# Designing a nanobody against YajD from Oenococcus sicerae

The target is YajD, a putative HNH nuclease from Oenococcus sicerae, and the sequence used may be just one domain of it. The binding site is made up of helices, loops and a little strand. The binder is a 118-residue nanobody.

Target sequence: MLNTQTDSRELHMCYEQGCHRLVPKGTDYCSLHAELHPQRQRDKYVDRHYNDQRKHTARIKFYHSKEWSTLRQAVLSRDNHLCQYCLARGDITVGNIVDHIVPALYDPLLAKDEHNLVTCCRLCHQHKTDWEYTYYFLDGHKTLNADAVEINDVSLLDKLINQTNLSAQN

Starting nanobody: QVQLQESGGGLVQAGGSLRLSCAASGTDISSYTVGWYRQAPGKERELVAGIRISGRPRYADSVKSRFTISRDNAKNTVYLQMNSLKPEDTAVYYCAAASSAEPFKRYWGQGTQVTVSS

The two are predicted to dock like this:
């Protein structure tokens, strides 16, 4: 069983006012405050968890496949294990994640296309994922944004997902 | 089960036109991104045209302006209009469907032969 870094990346603060403890997405309250809130919320989250778990399981099956392993290794080797988003701005950063330039959920025909795959580091992957949810999707990621034009320029993407413009007047 | 059936292939002279159809059954094709691929003997299968669930198309550079992909969701069918055909377009053409729920899985048709004579 593979426990990915994704679980630690999907944290939010406990919903109890004034609590700063972190809890996983899908859990409302930390262990300290969970007893103050009724089971009815848990039943709702169990149903959501089941649906999310089915999608997660299908994704895990593919990511553990020989087909993906072969494709992943080819992309990592092609990119010399360097984050291509960081490299676009001149930074040398090791990457161990293979990212879909155009998200697989947005255009599944590109999901296995090595030209739609690049090596990236964890930080760039997180920033890109956050950016994708606002650019390619609507309604909490349930609806594709039909007006979105695919962006497949790595240098432009680096600017869109990572740029904090402290020096420019433009 | 998603089932795809291609039709409309055949023999045509250079400069001619063909319209390929990809009829789906077992599902509503409006929930799928659909692509047309082709494979010539001794070559790798390549994506020629795709149409997303939004209706937005994409084309390989080699066929841009000559080919048009479209979908008719009421007939559960995706089309590839191929104009100004060249001998280099000779291949077996396959349609494939993919969904965001299973983005790494493809449902393939059986293929239809297109032969363009010089």
């Amino acid at each position: 069983m593979l426990n990915t870094q994704t679980d630690s990346r999907e944290l939010h603060m406990c919903y109890e006012q004034g609590c700063h403890r972190l809890v996983p997405k899908g859990t409302d309250y930390c262990s300290l405050h969970a007893e103050l809130h009724p089971q009815r919320q848990r039943d709702k989250y169990v149903d959501r968890h089941y649906n999310d778990q089915r999608k997660h399981t299908a994704r895990i099956k593919f990511y553990h496949s020989k087909e993906w392993s072969t494709l992943r290794q080819a992309v990592l080797s092609r990119d010399n294990h360097l984050c291509q988003y960081c490299l676009a701005r001149g930074d040398i950063t090791v990457g161990n994640i293979v990212d879909h330039i155009v998200p697989a959920l947005y255009d599944p025909l590109l999901a296995k296309d090595e030209h739609n795959l690049v090596t990236c580091c964890r930080l760039c992957h997180q920033h890109k994922t956050d950016w994708e949810y606002t650019y390619y999707f609507l309604d909490g990621h349930k609806t594709l944004n039909a007006d979105a034009v695919e962006i497949n320029d790595v240098s432009l993407l680096d600017k869109l997902i990572n740029q904090t413009n402290l020096s420019a007047q433009n | 089960q998603v089932q795809l059936q291609e039709s409309g292939g055949g023999l045509v002279q250079a400069g001619g036109s063909l319209r390929l159809s990809c009829a789906a059954s077992g599902t509503d094709i409006s929930s799928y991104t659909v692509g047309w691929y082709r494979q010539a003997p001794g070559k790798e299968r390549e994506l020629v045209a795709g149409i997303r669930i939004s209706g937005r198309p994409r084309y390989a550079d080699s066929v841009k302006s000559r080919f048009t992909i479209s979908r008719d969701n009421a007939k559960n069918t995706v089309y590839l209009q191929m104009n100004s055909l060249k001998p280099e377009d000779t291949a077996v053409y396959y349609c494939a469907a993919a969904s965001s729920a299973e983005p790494f899985k493809r449902y393939w048709g059986q293929g239809t032969q297109v032969t363009v004579s010089s």

All structures and binding outcomes here are computed predictions, not measurements. Numbering runs sequentially along each chain and follows no antibody scheme. Every replacement is in the binder, and each mutant is built on the running best, initially the starting nanobody.

## CDR3 and the CDR2 arginines

Mutant 1 has S to N at position 100 and A to D at position 101. Its predicted hold on the target is tighter. Binder S100 only grazes the target, whereas N100 hydrogen-bonds to the backbone of target L105 and Y106. Binder D101 adds a salt bridge to target K55 and a backbone hydrogen bond to R59, where alanine has no steady contact. Either replacement may explain the gain, and both are carried forward.

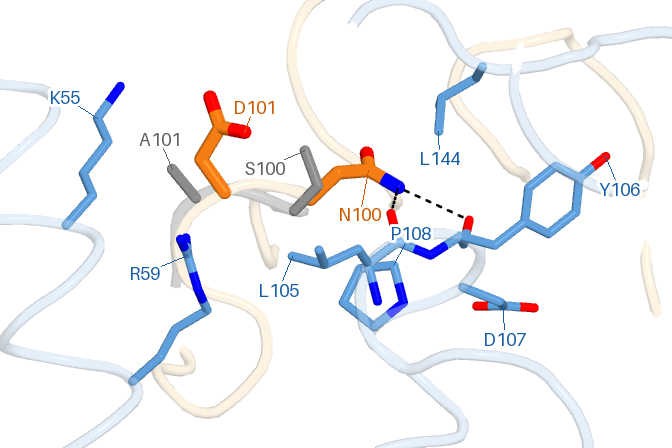
S to N at 100 and A to D at 101 near target K55, R59, L105 and Y106, with old side chains gray, new ones orange and target residues blue. Dashes in these pictures mark polar contacts in a single prediction; the text follows the consensus of the predictions, so the two can differ.

Mutant 2, with R to Y at position 52, R to I at 56 and R to N at 58, is expected to lower affinity sharply. The model cannot place it reliably. These CDR2 arginines supply salt bridges to target D107 and E150 and a hydrogen bond to the A146 backbone, so neutral side chains probably leave this acidic patch without a partner.

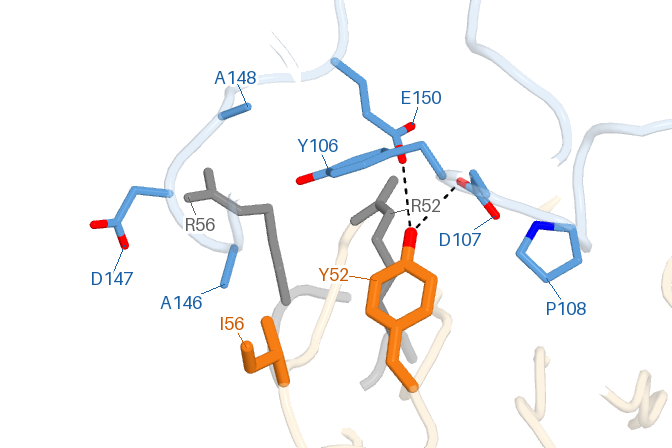
R to Y at 52 and R to I at 56 near target D107, A146 and E150.

Mutant 3 carries R to Q at position 58 and N to Y at 100. Per the model, binding moves far downward, and no dependable pose emerges. Glutamine cannot keep the salt bridge to target E150, and tyrosine may be too large to hydrogen-bond to the target backbone as asparagine does.

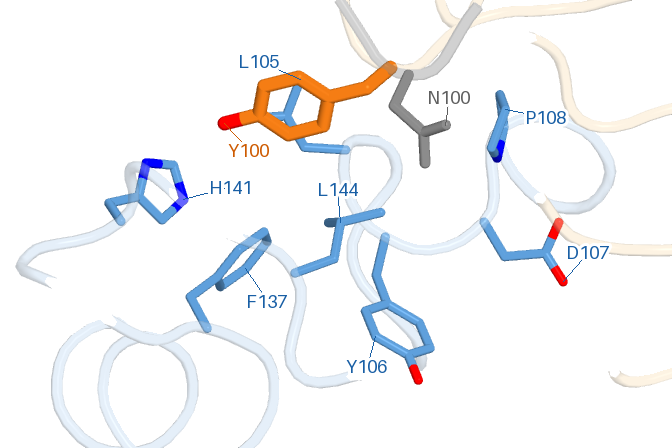
N to Y at 100, laid onto the earlier pose, near target L105, Y106 and F137.

Mutant 4 makes S to D at position 99 and P to S at 103. The predicted hold is looser. Position 99 stays marginal, but serine gives up the proline's packing against target R59, A104, L105 and P108. The pose shifts, and binder N100 and D101 lose their hydrogen bonds to the L105–Y106 backbone and their salt bridge, respectively. Proline's rigid ring may keep CDR3 in shape.

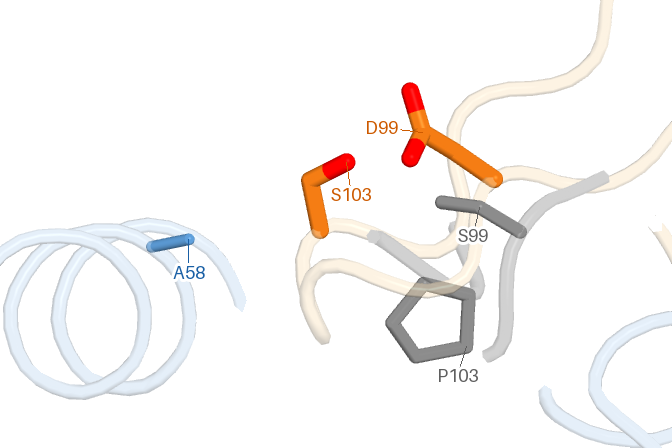
P to S at 103 and S to D at 99 with target A58, the old binder laid onto the new pose.

Mutant 5, with R to I at position 56 and N to W at 100, is expected to lower affinity greatly. Isoleucine loses the hydrogen bond to the backbone of target A146. Tryptophan lies against target L105, F137 and L144 but makes none of asparagine's hydrogen bonds. The added hydrophobic contact apparently does not make up for these polar losses.

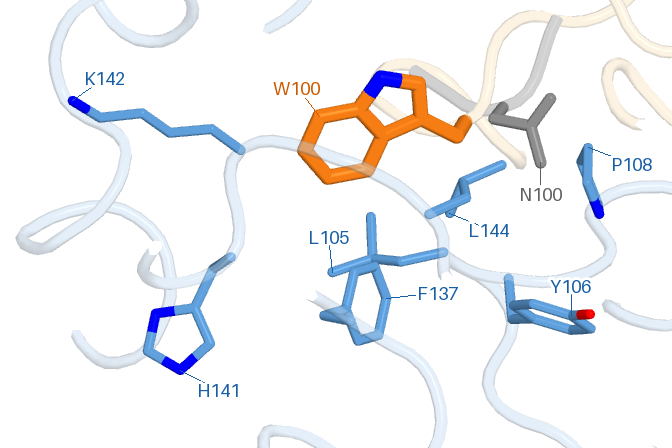
N to W at 100 near target L105, F137 and L144.

## The surfaces facing the target's P108 and L109 region

Mutant 6 carries G to K at position 35 and S to A at 99. Modelled binding moves far downward, with no reliable placement. Binder G35 and S99 only brush target L109 and P108, respectively. A long, charged lysine may not fit beside that leucine, though the two replacements are not separated.

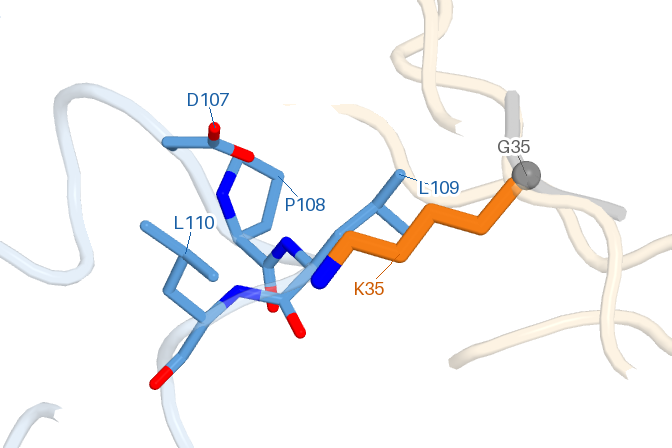
G to K at 35, laid onto the earlier pose, near target P108, L109 and L110.

Mutant 7 makes D to G at position 101, P to V at 103 and R to Q at 106. The predicted hold is looser. Glycine loses the salt bridge to target K55, and valine covers less of the target than proline. Binder N100 also loses its hydrogen bonds. Glutamine keeps a hydrogen bond to the backbone of target P108 and adds one to L109, so the cost more likely lies with the other replacements.

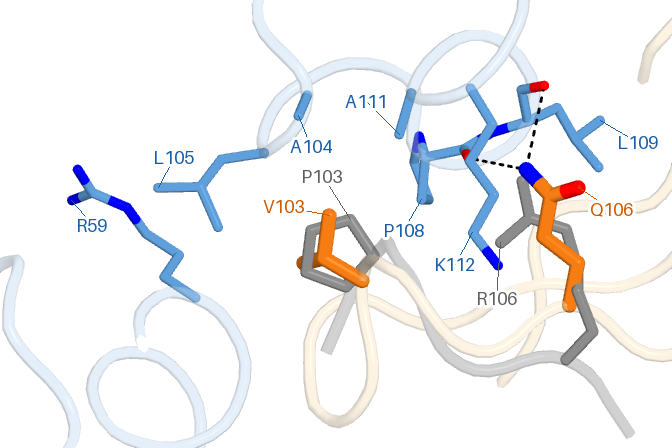
P to V at 103 and R to Q at 106 near target A104, L105, P108 and L109.

Mutant 8, with I to L at position 29, N to S at 100 and D to A at 101, is expected to lower affinity. Position 29 has no steady contact either way. The other replacements undo mutant 1, removing its hydrogen bonds and salt bridge, which supports the value of binder N100 and D101 as a pair.

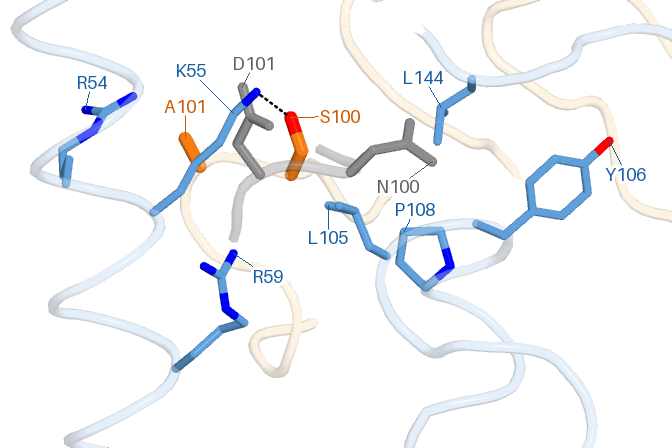
N to S at 100 and D to A at 101 near target K55, L105 and Y106.

Mutant 9 carries R to I at position 52 and N to E at 100. Per the model, binding falls steeply, and the pose is uncertain. Isoleucine cannot pair with target D107 or E150. Glutamate, unlike asparagine, cannot donate side-chain hydrogen bonds to backbone carbonyls. Either loss could be responsible.

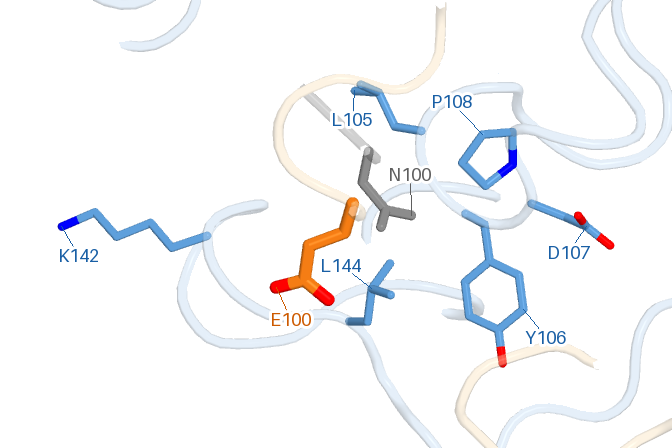
N to E at 100 near target L105, Y106 and D107.

## The far side of CDR3 and its neighbours

Mutant 10 makes G to L at position 50, E to Q at 102 and F to L at 104. The predicted hold is much looser, and no trustworthy pose is found. Binder F104 nestles among target F62, Y63, H100, A104, A111 and K112, a pocket that leucine probably fills less well. The mutant also removes the charge that pairs with target R54 and adds bulk near target L109.

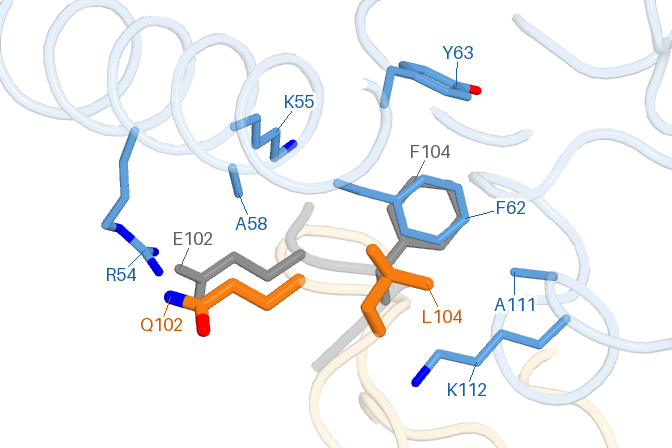
F to L at 104 and E to Q at 102 near target R54, F62, Y63 and K112.

Mutant 11, with S to T at position 99, K to H at 105 and R to Q at 106, is expected to raise affinity greatly. Binder T99 stays marginal, and H105 has no steady contact. Binder Q106 keeps the hydrogen bond to the backbone of target P108 and now rests against K112. In the framework, Y37 gains hydrogen bonds to target L109 and D113, and E44 to target H115, although some CDR2 contacts lapse. Shedding positive charge near target K112 may help, but no replacement can be credited alone. All three are carried forward.

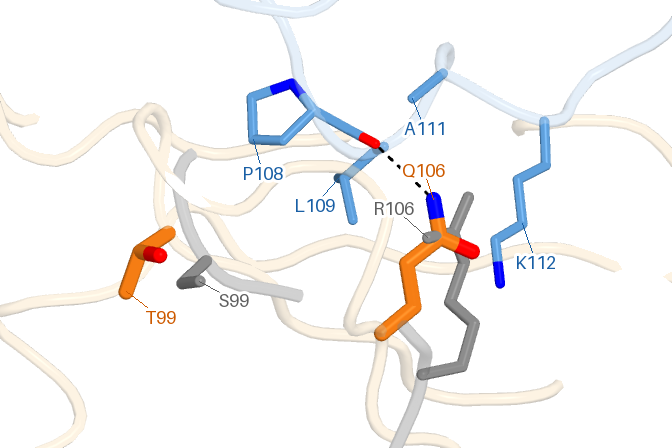
R to Q at 106 and S to T at 99 near target P108, L109 and K112.

Mutant 12 carries R to K at position 52, R to Q at 56 and F to R at 104. Modelled binding moves far downward, leaving no convincing pose. Lysine retains the charge facing target E150, but glutamine may not reach the backbone of target A146. Arginine probably suits the largely hydrophobic pocket poorly, especially with target R59 and K112 alongside.

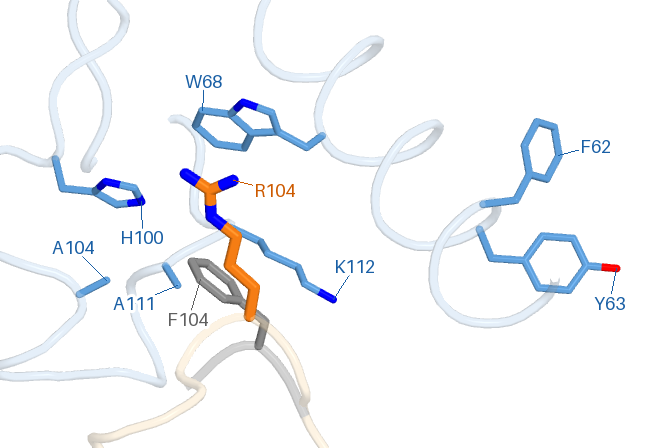
F to R at 104 near target F62, Y63, H100 and K112.

## CDR1 and the adjoining loops

Mutant 13 makes T to S at position 33 and R to K at 52. The predicted hold is tighter. Serine sits against target P108 and L109 just as threonine does. Lysine forms salt bridges with both target D107 and E150, where the running best's arginine bridges only to E150. That may explain the gain, and it suggests that lysine is not the main problem in mutant 12. Both replacements are carried forward.

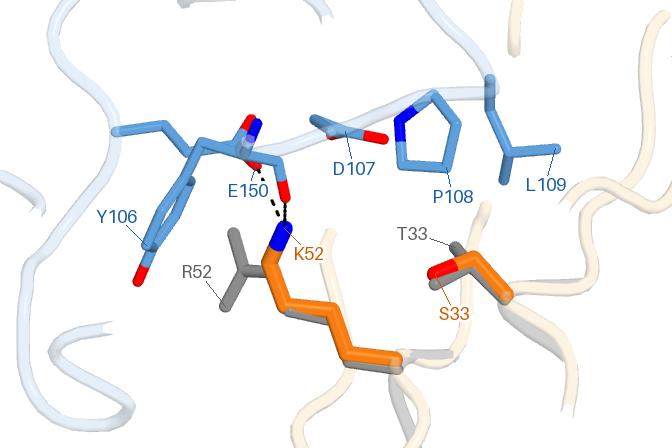
R to K at 52 and T to S at 33 near target D107, L109 and E150, the old binder laid onto the new pose.

Mutant 14, with S to I at position 31 and I to T at 53, is expected to leave affinity about the same. Neither position contacts the target steadily, before or after. The running best is unchanged.

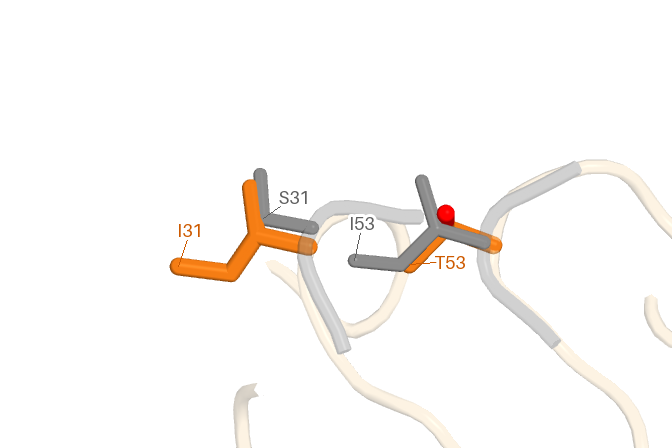
I to T at 53 and S to I at 31, with no target residue close enough to draw.

Mutant 15 carries S to Y at position 33, T to D at 99 and F to I at 104. Per the model, binding drops markedly. Tyrosine still meets target P108 and L109, and position 99 remains peripheral. Isoleucine no longer reaches target F62, Y63 or H100, which is a likely cost. The pose shifts, and binder K52 loses its salt bridge to target D107.

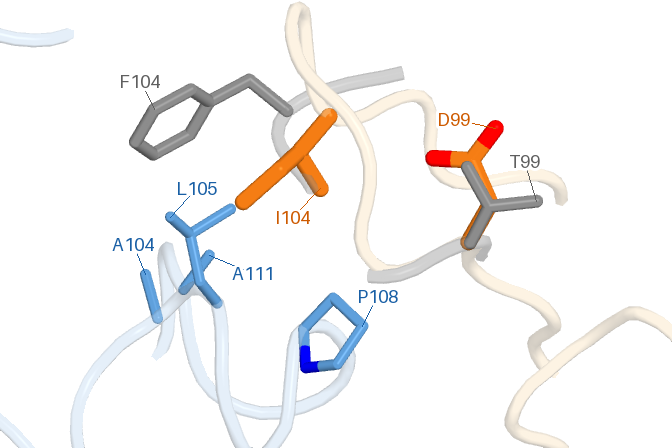
F to I at 104 and T to D at 99 near target A104, P108 and A111, the old binder laid onto the new pose.

Mutant 16 makes D to A at position 28 and P to Y at 103. The predicted hold is much looser. Position 28 has no steady contact. Tyrosine leaves the proline's niche for target A58 and K61, and the pose shifts, breaking the hydrogen bonds of binder Y37. As with serine and valine, losing proline's compact fit is a plausible cause.

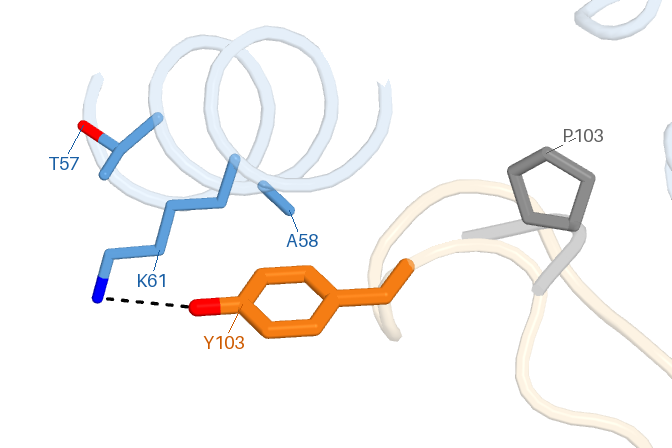
P to Y at 103 near target A58 and K61, the old binder laid onto the new pose.

Mutant 17, with D to T at position 28 and E to D at 102, is expected to leave affinity essentially intact. Position 28 again has no steady contact. The shorter aspartate keeps the charge but no longer lies against target K55, a contact that seems dispensable. Neither replacement is kept.

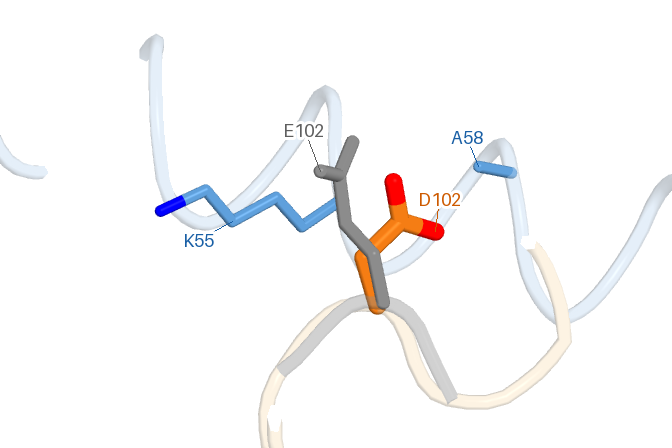
E to D at 102 near target K55 and A58.

Mutant 18 carries S to T at position 30, A to D at 96 and F to L at 104. Modelled binding moves far downward. Position 30 stays off the interface, while binder D96 gains a salt bridge to target K112. Leucine keeps the backbone hydrogen bond to K112 but loses the pocket packing, and the pose shifts. The new salt bridge apparently cannot compensate.

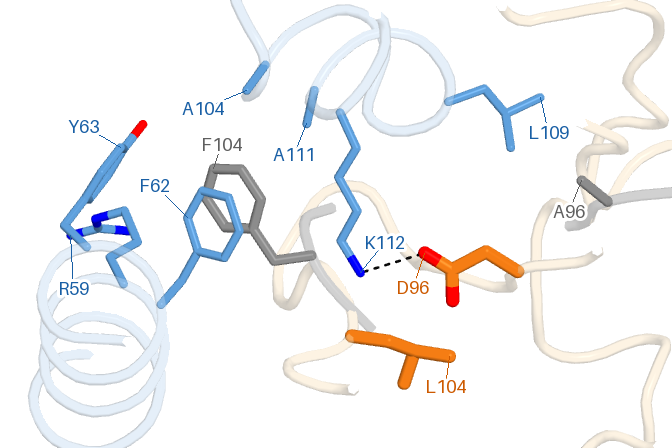
F to L at 104 and A to D at 96 near target F62, Y63 and K112.

## The whole interface

The best design overall is mutant 13, which includes the replacements of mutants 1 and 11. It is predicted to bind far better than the starting nanobody, with a confidently modelled interface.

Final nanobody: QVQLQESGGGLVQAGGSLRLSCAASGTDISSYSVGWYRQAPGKERELVAGIKISGRPRYADSVKSRFTISRDNAKNTVYLQMNSLKPEDTAVYYCAAATNDEPFHQYWGQGTQVTVSS

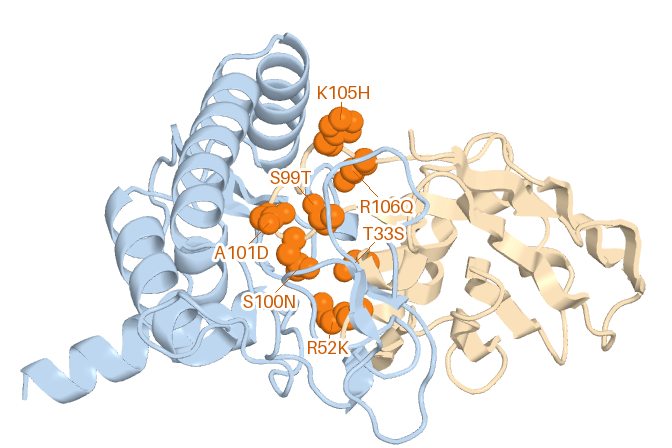
The final complex, with the target pale blue, the binder pale orange and side chains that differ from the start as orange spheres.

The predictions favor a CDR3 with phenylalanine at 104, filling the pocket around target F62 and Y63, and proline at 103 beside it. They favor asparagine at 100 to hydrogen-bond to the backbone of target L105 and Y106, together with aspartate at 101 to pair with target K55. Glutamine at 106 is favored in combination with T99 and H105, with framework Y37 and E44 extending the interface.

In CDR2, the predictions favor positive side chains: K52 and R58 facing target D107 and E150, and R56 reaching the backbone of target A146 to A148. Binder positions 28, 31, 53 and 102 tolerate some variation.

The changes to avoid are neutralizing CDR2, replacing binder P103 or F104, and putting bulky or acidic residues at 100. Enlarging binder G35 or G50, next to target L109, also looks risky. Every mutant contains several replacements, so these preferences for single positions remain inferences.